Interviewer: What chemical problem does this site on beta-phosphoglucomutase from Bacillaceae pose?

Designer: It mixes charged side chains, exposed backbone groups and small nonpolar patches, largely on loops. A binder has to cover the nonpolar parts while offering partners to polar groups that would otherwise bond to water. All structures here are computed rather than measured, as is every verdict on whether a substitution strengthens binding, weakens it or leaves it alone.

Interviewer: The target sequence is: MKRTLKAVIFDFDGVIADTVEHYYEATKRIADELGVPYTIDDNLRFQGIPRKVLMDELSNRCSRDVTEEEKLLLGNKKGEYYRELIAEFTKGDMLPGMYEFLFHLKKSGIKMGIASSSSNAPFLLEKFGIKDWFECIVDPKKLKNGKPDPEIFLTAADCLGVPYESCAAVEDGEAGLKGIMETQMFSVSIGNSATLKQAEWNVPSTDYLTVEELLSQFANSK

The starting minibinder, of 64 residues, is: LPNNKFKPSTPEERAEGQRIYRAATDAERRTFEESEREARKIGGVTVLELLKAAVAGKTFADLQ

Computed backbone of the complex, before any changes:
């Protein structure tokens, strides 16, 4: 049976917004306050994981005992640092070709949702002038499970009212892609890791994402 | 001011780039990744040009 693409579900950071470096800087400030190392490679490995899991990982590197209350406070502080770093973002801070791709999806009548571990996606989508293009923006605080659990992607599709097999989902992080691959959704990834190339469609850059090519890749999928 | 300064890709360039990327070794993909963030911000190349350089063992610096 042929399926028709009815929706695309997007990770936000590293897919729509060029924010990976800003998350690194915010997290590095917290790591420095704890006196623990945090590298660019760490940042790529932890991309897309829940804030609580990240804070647990940083705290485990610390020689002193870090309470659950302190982890919560430091996680909130990371969020504040991040908000300062992105305060002046504009459309120019979107990843290559993404404004045009999203615009063309909207014009094609394909529904769009956000499945981001970050609660900052609505803020930046507003700054980009495109928040109302997304019929669903999943609130990660309301989920039981974070990436790599598929819950966030399934929740987005349910909110859009679209069958899972009629969705594509787009990720640049390994945890998120693992979540997508546990669903019936068509998997799209951007990035250069061995895990990311397991997606049904793996591109080297976001500017390779066009509606015409997505529809072709989706139609040719098993 | 856009943060992305890659030259726009044509449909034909994307098709070729996709084929090269799919066939690339892990080492070639790592070479592309190491250059990509800088190349995206400085510009003057297409993604295809950067991919071709990477599979030839060259970085964005080598294209300057």
């Amino acid at each position: 049976m042929k399926r028709t693409l009815k929706a695309v579900i997007f990770d936000f950071d590293g897919v729509i917004a060029d924010t990976v470096e800003h998350y690194y800087e915010a997290t590095k400030r917290i790591a420095d306050e704890l006196g623990v190392p945090y590298t660019i490679d760490d940042n790529l490995r932890f991309q897309g994981i829940p804030r609580k899991v990240l804070m647990d990982e940083l705290s485990n590197r610390c020689s002193r005992d870090v309470t659950e209350e302190e982890k919560l406070l430091l996680g909130n502080k990371k969020g504040e640092y991040y908000r300062e770093l992105i305060a002046e973002f504009t459309k120019g801070d979107m990843l290559p070709g993404m404004y045009e791709f999203l615009f063309h999806l909207k014009k094609s009548g394909i529904k769009m949702g956000i499945a981001s571990s970050s609660s900052n996606a609505p803020f930046l989508l507003e700054k980009f002038g495109i928040k109302d293009w997304f019929e669903c923006i999943v609130d990660p605080k309301k989920l039981k499970n974070g990436k790599p659990d598929p819950e966030i992607f399934l929740t987005a599709a349910d909110c859009l009212g679209v069958p899972y097999e009629s969705c594509a989902a787009v990720e640049d992080g390994e945890a998120g892609l693992k979540g997508i691959m546990e669903t019936q959704m068509f998997s799209v990834s951007i990035g250069n890791s061995a895990t990311l190339k397991q997606a049904e469609w793996n591109v080297p850059s976001t500017d390779y994402l066009t509606v015409e090519e997505l529809l072709s890749q989706f139609a040719n999928s098993k | 001011l856009p943060n992305n300064k890659f030259k726009p890709s044509t449909p034909e360039e994307r098709a070729e780039g996709q084929r090269i990327y799919r066939a690339a070794t892990d080492a070639e993909r790592r070479t592309f990744e190491e250059s990509e963030r800088e190349a995206r911000k400085i510009g003057g190349v297409t993604v295809l040009e950067l991919l071709k350089a990477a599979v030839a063992g060259k970085t964005f610096a080598d294209l300057q």

Each candidate is compared with the parent, the best design so far. What does R40D do?

Designer: The predicted effect is strongly negative. Arg40, in the binder's second helix, forms a salt bridge with target Asp18 and rests against target Pro96. With aspartate there, no reliable binding position emerges, plausibly because a short acid faces another acid and cannot reach the proline.

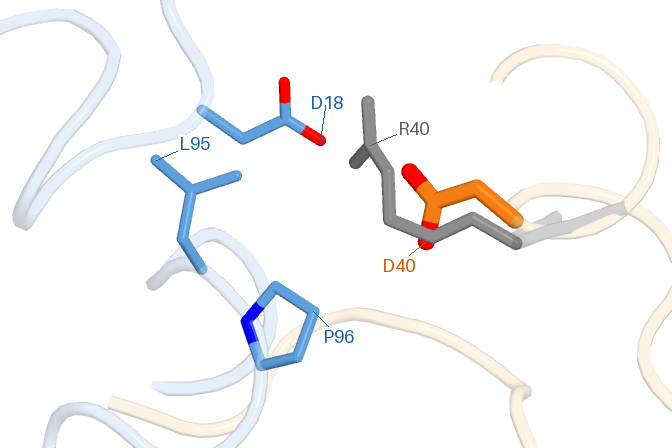
R40D on the parent's pose, with the old side chain gray, the new one orange, and target Asp18, Leu95 and Pro96 blue. These views use one predicted model apiece and draw its polar contacts as dashes; the text follows the consensus of the predictions, so the two can differ.

Interviewer: What about R30E, in the same helix?

Designer: The modelled interface improves greatly, and this candidate becomes the parent. Binder Arg30 has no consistent partner, and Glu30 only grazes target Asn192, so direct contacts explain little. Removing a positive charge beside binder Arg29, which lies against target Lys197, may ease the local charge balance.

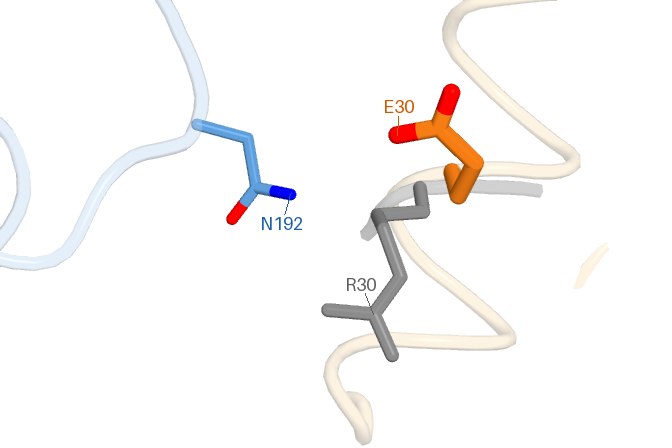
R30E beside target Asn192.

Interviewer: And the same charge reversal in the first helix, R14E?

Designer: Here the modelled interface deteriorates sharply. Binder Arg14 lies against target Tyr208 and Thr210, while the glutamate version cannot be placed with confidence. Arginine's long chain and flat end probably provide packing that a shorter acid cannot.

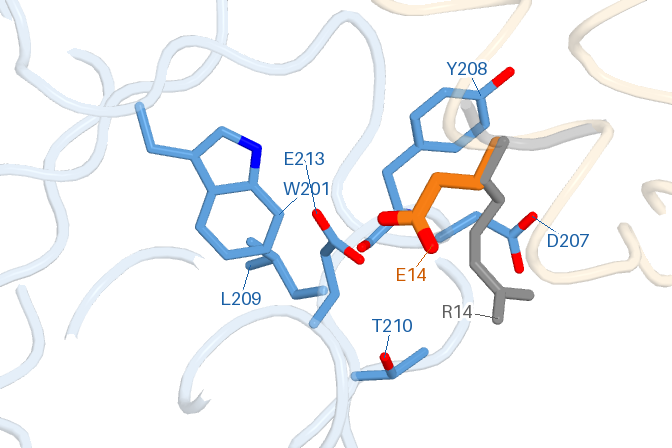
R14E on the parent's pose, near target Tyr208, Thr210 and Glu213.

Interviewer: How does L1D fare?

Designer: Its predicted effect is very negative. Leu1, at the tip of the binder's opening loop, merely brushes target Gly92, yet aspartate leaves the whole complex uncertain. So light a contact does not account for the result.

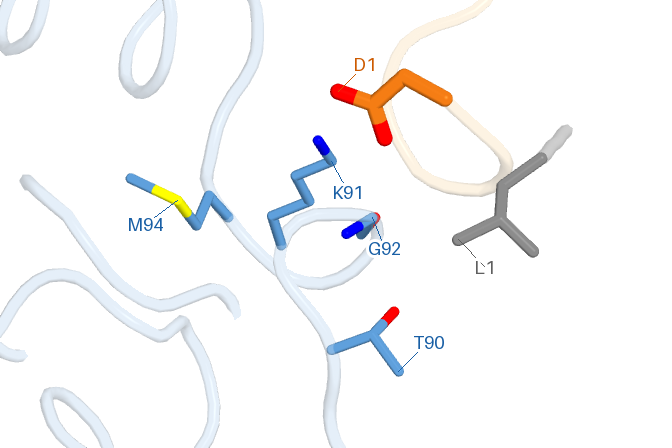
L1D on the parent's pose, near target Lys91 and Gly92.

Interviewer: What happens with R37E?

Designer: The modelled interface deteriorates badly. In this parent, Arg37 of the second helix only skims target Glu21, but the candidate has no dependable docking arrangement. Repulsion between the two glutamates is a reasonable inference, since charges act without close packing.

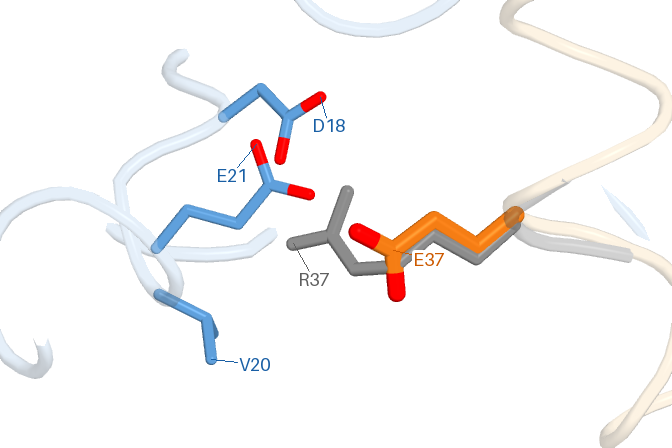
R37E on the parent's pose, near target Asp18 and Glu21.

Interviewer: And V47I, in the third helix?

Designer: The predicted effect is positive, so V47I joins R30E in the parent. Like valine, Ile47 sits against target Ser205 and Tyr208, and its extra carbon may fill that space better. Elsewhere, binder Gln18 gains packing against target Val203, and binder Tyr21 gains a hydrogen bond to the backbone of target Asn192.

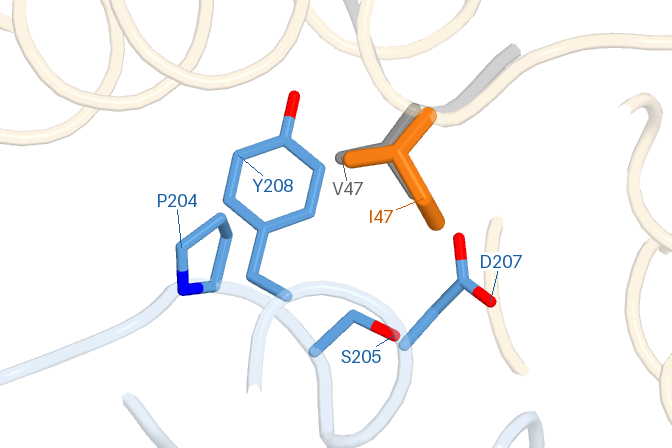
V47I beside target Ser205 and Tyr208.

Interviewer: What does D26A/R29Y do to the second helix's hold on the target?

Designer: It has a large negative predicted effect. Binder Asp26 forms a salt bridge with target Lys197, while binder Arg29 lies against target Asn192 and that lysine, despite sharing the lysine's charge. Replacing both leaves no trustworthy placement, and their contributions cannot be separated.

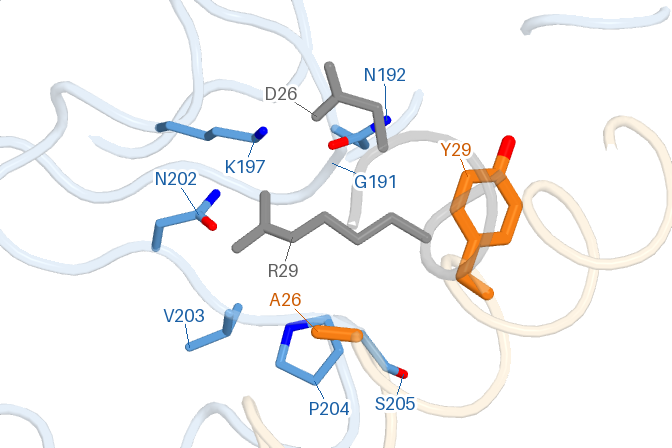
D26A/R29Y on the parent's pose, near target Asn192 and Lys197.

Interviewer: How about N3E/N4F, in the opening loop?

Designer: The modelled interface deteriorates. Binder Asn3 hydrogen-bonds to the backbone of target Lys91 and Met94, whereas Glu3 finds no lasting partner. Binder Asn4 touches target Pro96 and Gly97 and hydrogen-bonds to target Asp207; Phe4 instead meets target Tyr99. Binder Gln18 also loses its packing against target Val203. The new aromatic contact apparently does not repay these losses.

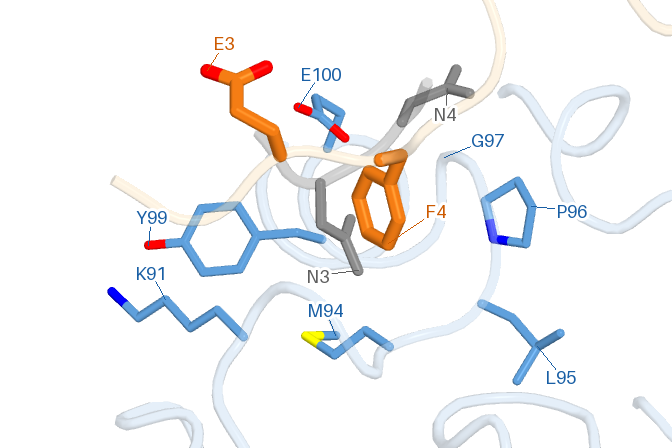
N3E/N4F beside target Lys91, Met94, Pro96 and Tyr99.

Interviewer: And N3E/D26P?

Designer: The predicted effect is heavily negative, with no convincing bound arrangement. The binder gives up the side chains that bond to the target's loop backbone and to its Lys197. Proline also lacks a backbone hydrogen-bond donor and may distort the second helix, though this pair does not isolate that effect.

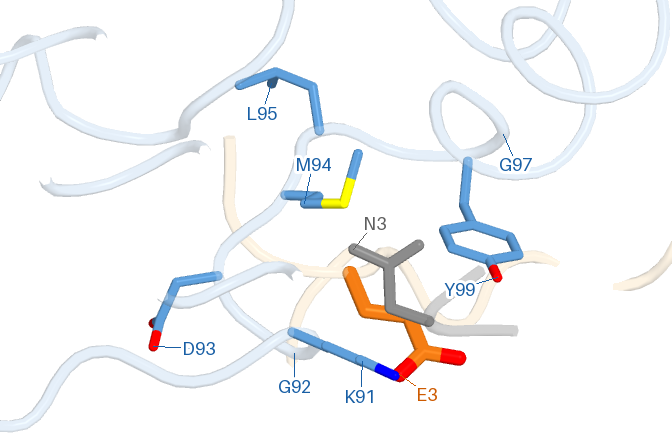
N3E, from N3E/D26P, on the parent's pose near target Lys91 and Met94.

Interviewer: What comes of Q18L, in the first helix?

Designer: A negative predicted effect. Binder Gln18 hydrogen-bonds to the backbone of target Asn202 and touches target Val203. Leucine keeps the latter contact and adds target Tyr208, but cannot make the bond, and binder Asn3 loses part of its hold too. Added nonpolar contact seems a poor exchange for a satisfied backbone group.

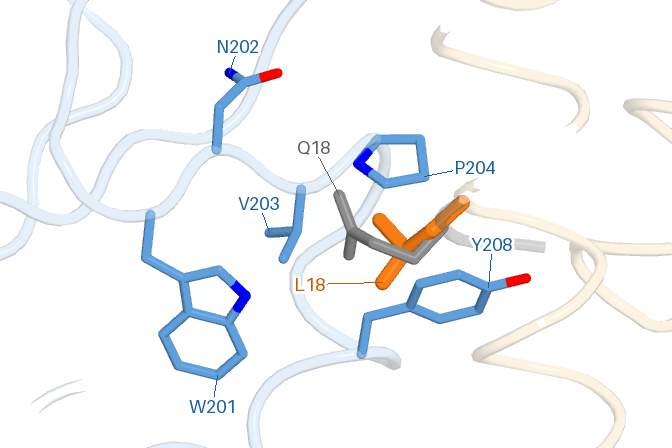
Q18L beside target Asn202, Val203 and Tyr208.

Interviewer: Where does Y21V/R29Y stand?

Designer: The modelled interface deteriorates markedly. Tyr21, in the binder's first helix, hydrogen-bonds to the backbone of target Gly191 and Asn192 and covers target Val203 and Pro204; valine retains only the proline contact. Binder Tyr29 reaches target Gly191, Asn192 and Pro204, bonding to the proline's backbone. However, the binder shifts, its Asp26 parts from target Lys197, and its Asn3 from target Met94. The new tyrosine does not appear to replace the old one.

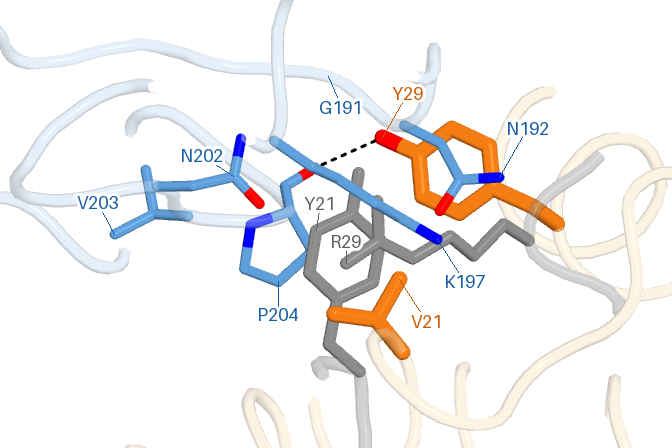
Y21V/R29Y beside target Gly191, Asn192, Lys197 and Pro204.

Interviewer: What about L1M/N3E?

Designer: The predicted effect is strongly negative, and the binder's position becomes uncertain. In this parent, Leu1 lightly touches target Lys91 and Tyr99, while binder Asn3 supplies hydrogen bonds to the target backbone. Both candidates replacing Leu1 fare poorly, which suggests a sensitivity that its contacts do not explain.

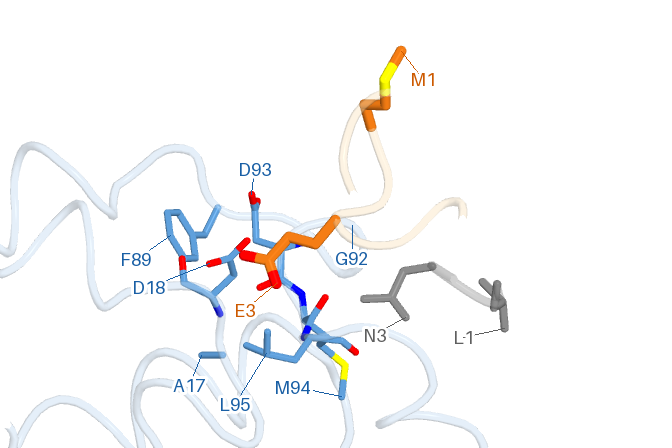
L1M/N3E on the parent's pose, near target Gly92, Asp93 and Met94.

Interviewer: And Q18G?

Designer: The modelled interface deteriorates severely, leaving no credible docking. Glycine removes the side chain that reaches target Asn202 and Val203, and its flexibility may also loosen the binder's first helix.

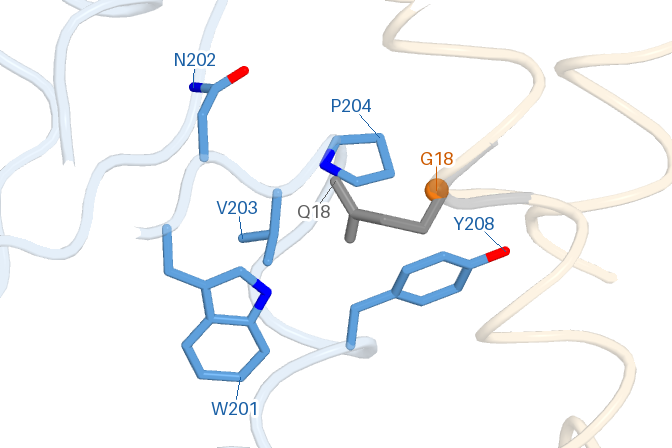
Q18G on the parent's pose, near target Asn202 and Val203.

Interviewer: What does K41N do, in the second helix?

Designer: Its predicted effect is large and negative. Binder Lys41 forms a salt bridge with target Glu21, whereas the shorter, neutral asparagine makes no persistent contact. The contacts that binder Gln18 and Tyr21 gain with V47I also disappear, so this charge pair may help seat the binder as a whole.

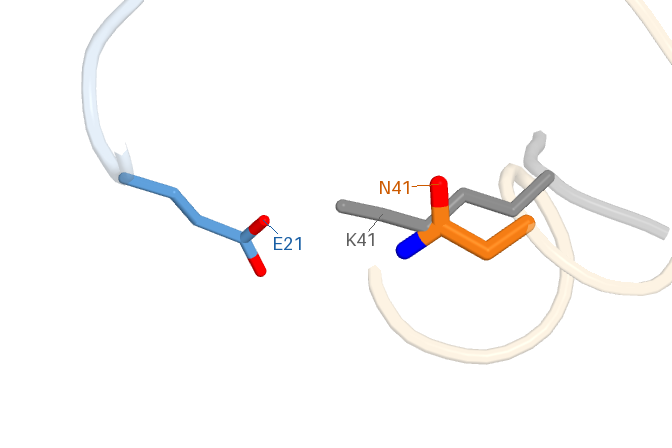
K41N beside target Glu21.

Interviewer: How does Q18W compare with the parent?

Designer: The modelled interface deteriorates greatly, with no well-defined complex. Tryptophan can donate a hydrogen bond, but its rigid rings probably cannot fit where glutamine passes target Val203 to reach the backbone of target Asn202.

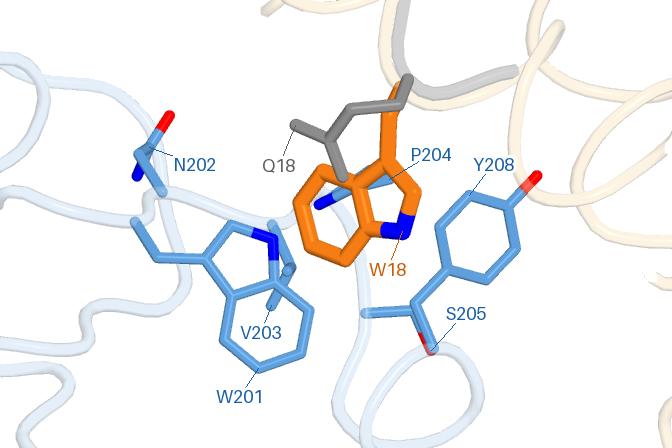
Q18W on the parent's pose, near target Asn202, Val203 and Tyr208.

Interviewer: And N3Q/Q18E?

Designer: The predicted effect is very negative, and no reliable placement remains. Binder Gln3 keeps an amide but lengthens it, perhaps misaligning it with the target backbone. Binder Glu18 keeps glutamine's shape but loses its donor and adds charge near target Asn202. Either substitution could be responsible.

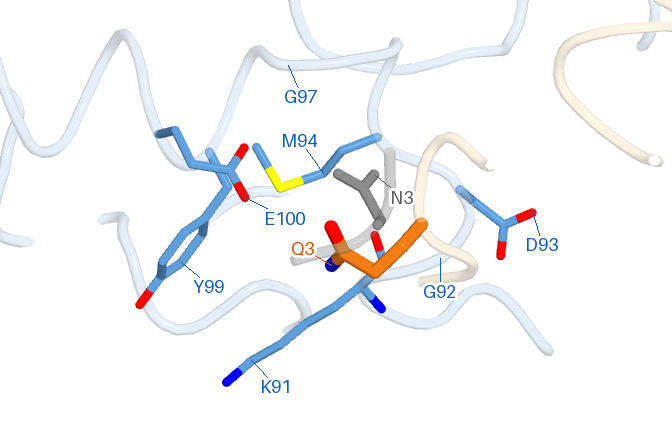
N3Q, from N3Q/Q18E, on the parent's pose near target Lys91 and Met94.

Interviewer: What happens with Q18Y/Y21F?

Designer: The modelled interface deteriorates steeply, and the binding position is left in doubt. Binder Tyr18 puts a bulky ring where an amide bonds to target Asn202. Binder Phe21 lacks the hydroxyl that bonds to target Gly191 and Asn192. Both plausibly disrupt backbone recognition, but neither is tested alone.

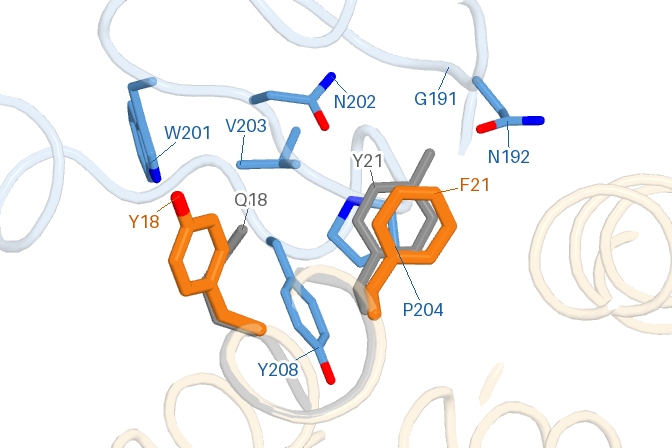
Q18Y/Y21F on the parent's pose, near target Gly191, Asn192 and Asn202.

Interviewer: And N3E/D26L?

Designer: The modelled interface improves, and both substitutions are carried forward. Binder Glu3 gives up the bonds to the target backbone, and binder Leu26 trades the salt bridge with target Lys197 for a faint touch on target Asn192. Binder Leu51 also leaves target Pro204. In return, binder Phe6 settles against target Asp207, and binder Glu36 hydrogen-bonds to target Ser205. Leucine's preference for helices may help, but neither substitution can take the credit alone. The result also suggests that losing the contacts of binder Asn3 or Asp26 is not enough to explain the earlier pairs.

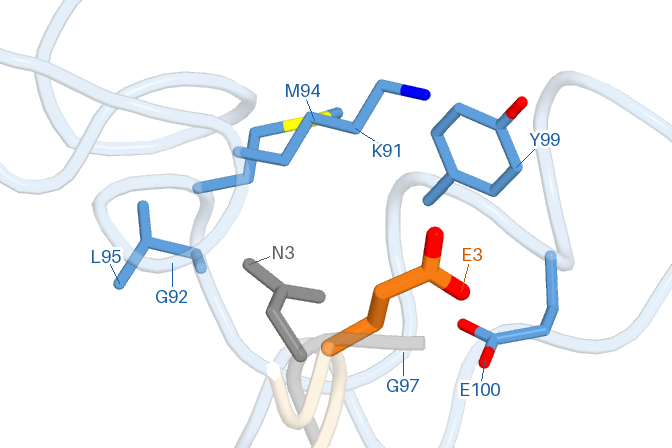
N3E, from N3E/D26L, beside target Lys91, Gly92 and Met94.

Interviewer: Which design ranks highest overall?

Designer: That candidate, which carries N3E/D26L/R30E/V47I. Its interface is confidently predicted, and it ranks far above the start. Its sequence is: LPENKFKPSTPEERAEGQRIYRAATLAERETFEESEREARKIGGVTILELLKAAVAGKTFADLQ

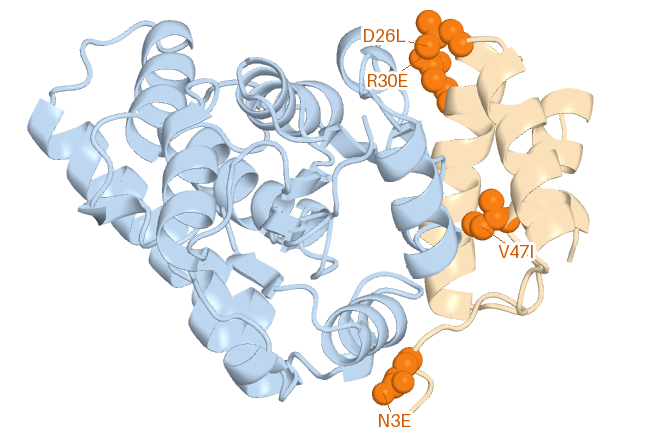
The whole final complex, with the target pale blue, the binder pale orange and side chains that differ from the start as orange spheres.

Interviewer: So what does this target want from a binder?

Designer: The predictions favor precise hydrogen bonds to its backbone: an amide at binder position 18 for target Asn202, and a tyrosine at 21 for target Gly191 and Asn192, with its ring over target Val203 and Pro204. They also favor long positive side chains at 40 and 41, both paired with target Asp18 in the final model.

For packing, the models prefer arginine at binder position 14 and isoleucine at 47, both against target Tyr208. Binder Asn4 and Phe6 meet target Pro96 and Asp207, and binder Phe32 covers target Pro204, though none of these three is varied alone. At the binder's margin, glutamate is favored at 30, and leucine at 26 together with glutamate at 3.

The predictions argue against acids at binder positions 1, 14, 37 and 40, against a short neutral residue at 41, and against trading the backbone hydrogen bonds of binder Gln18 and Tyr21 for bulk or nonpolar contact.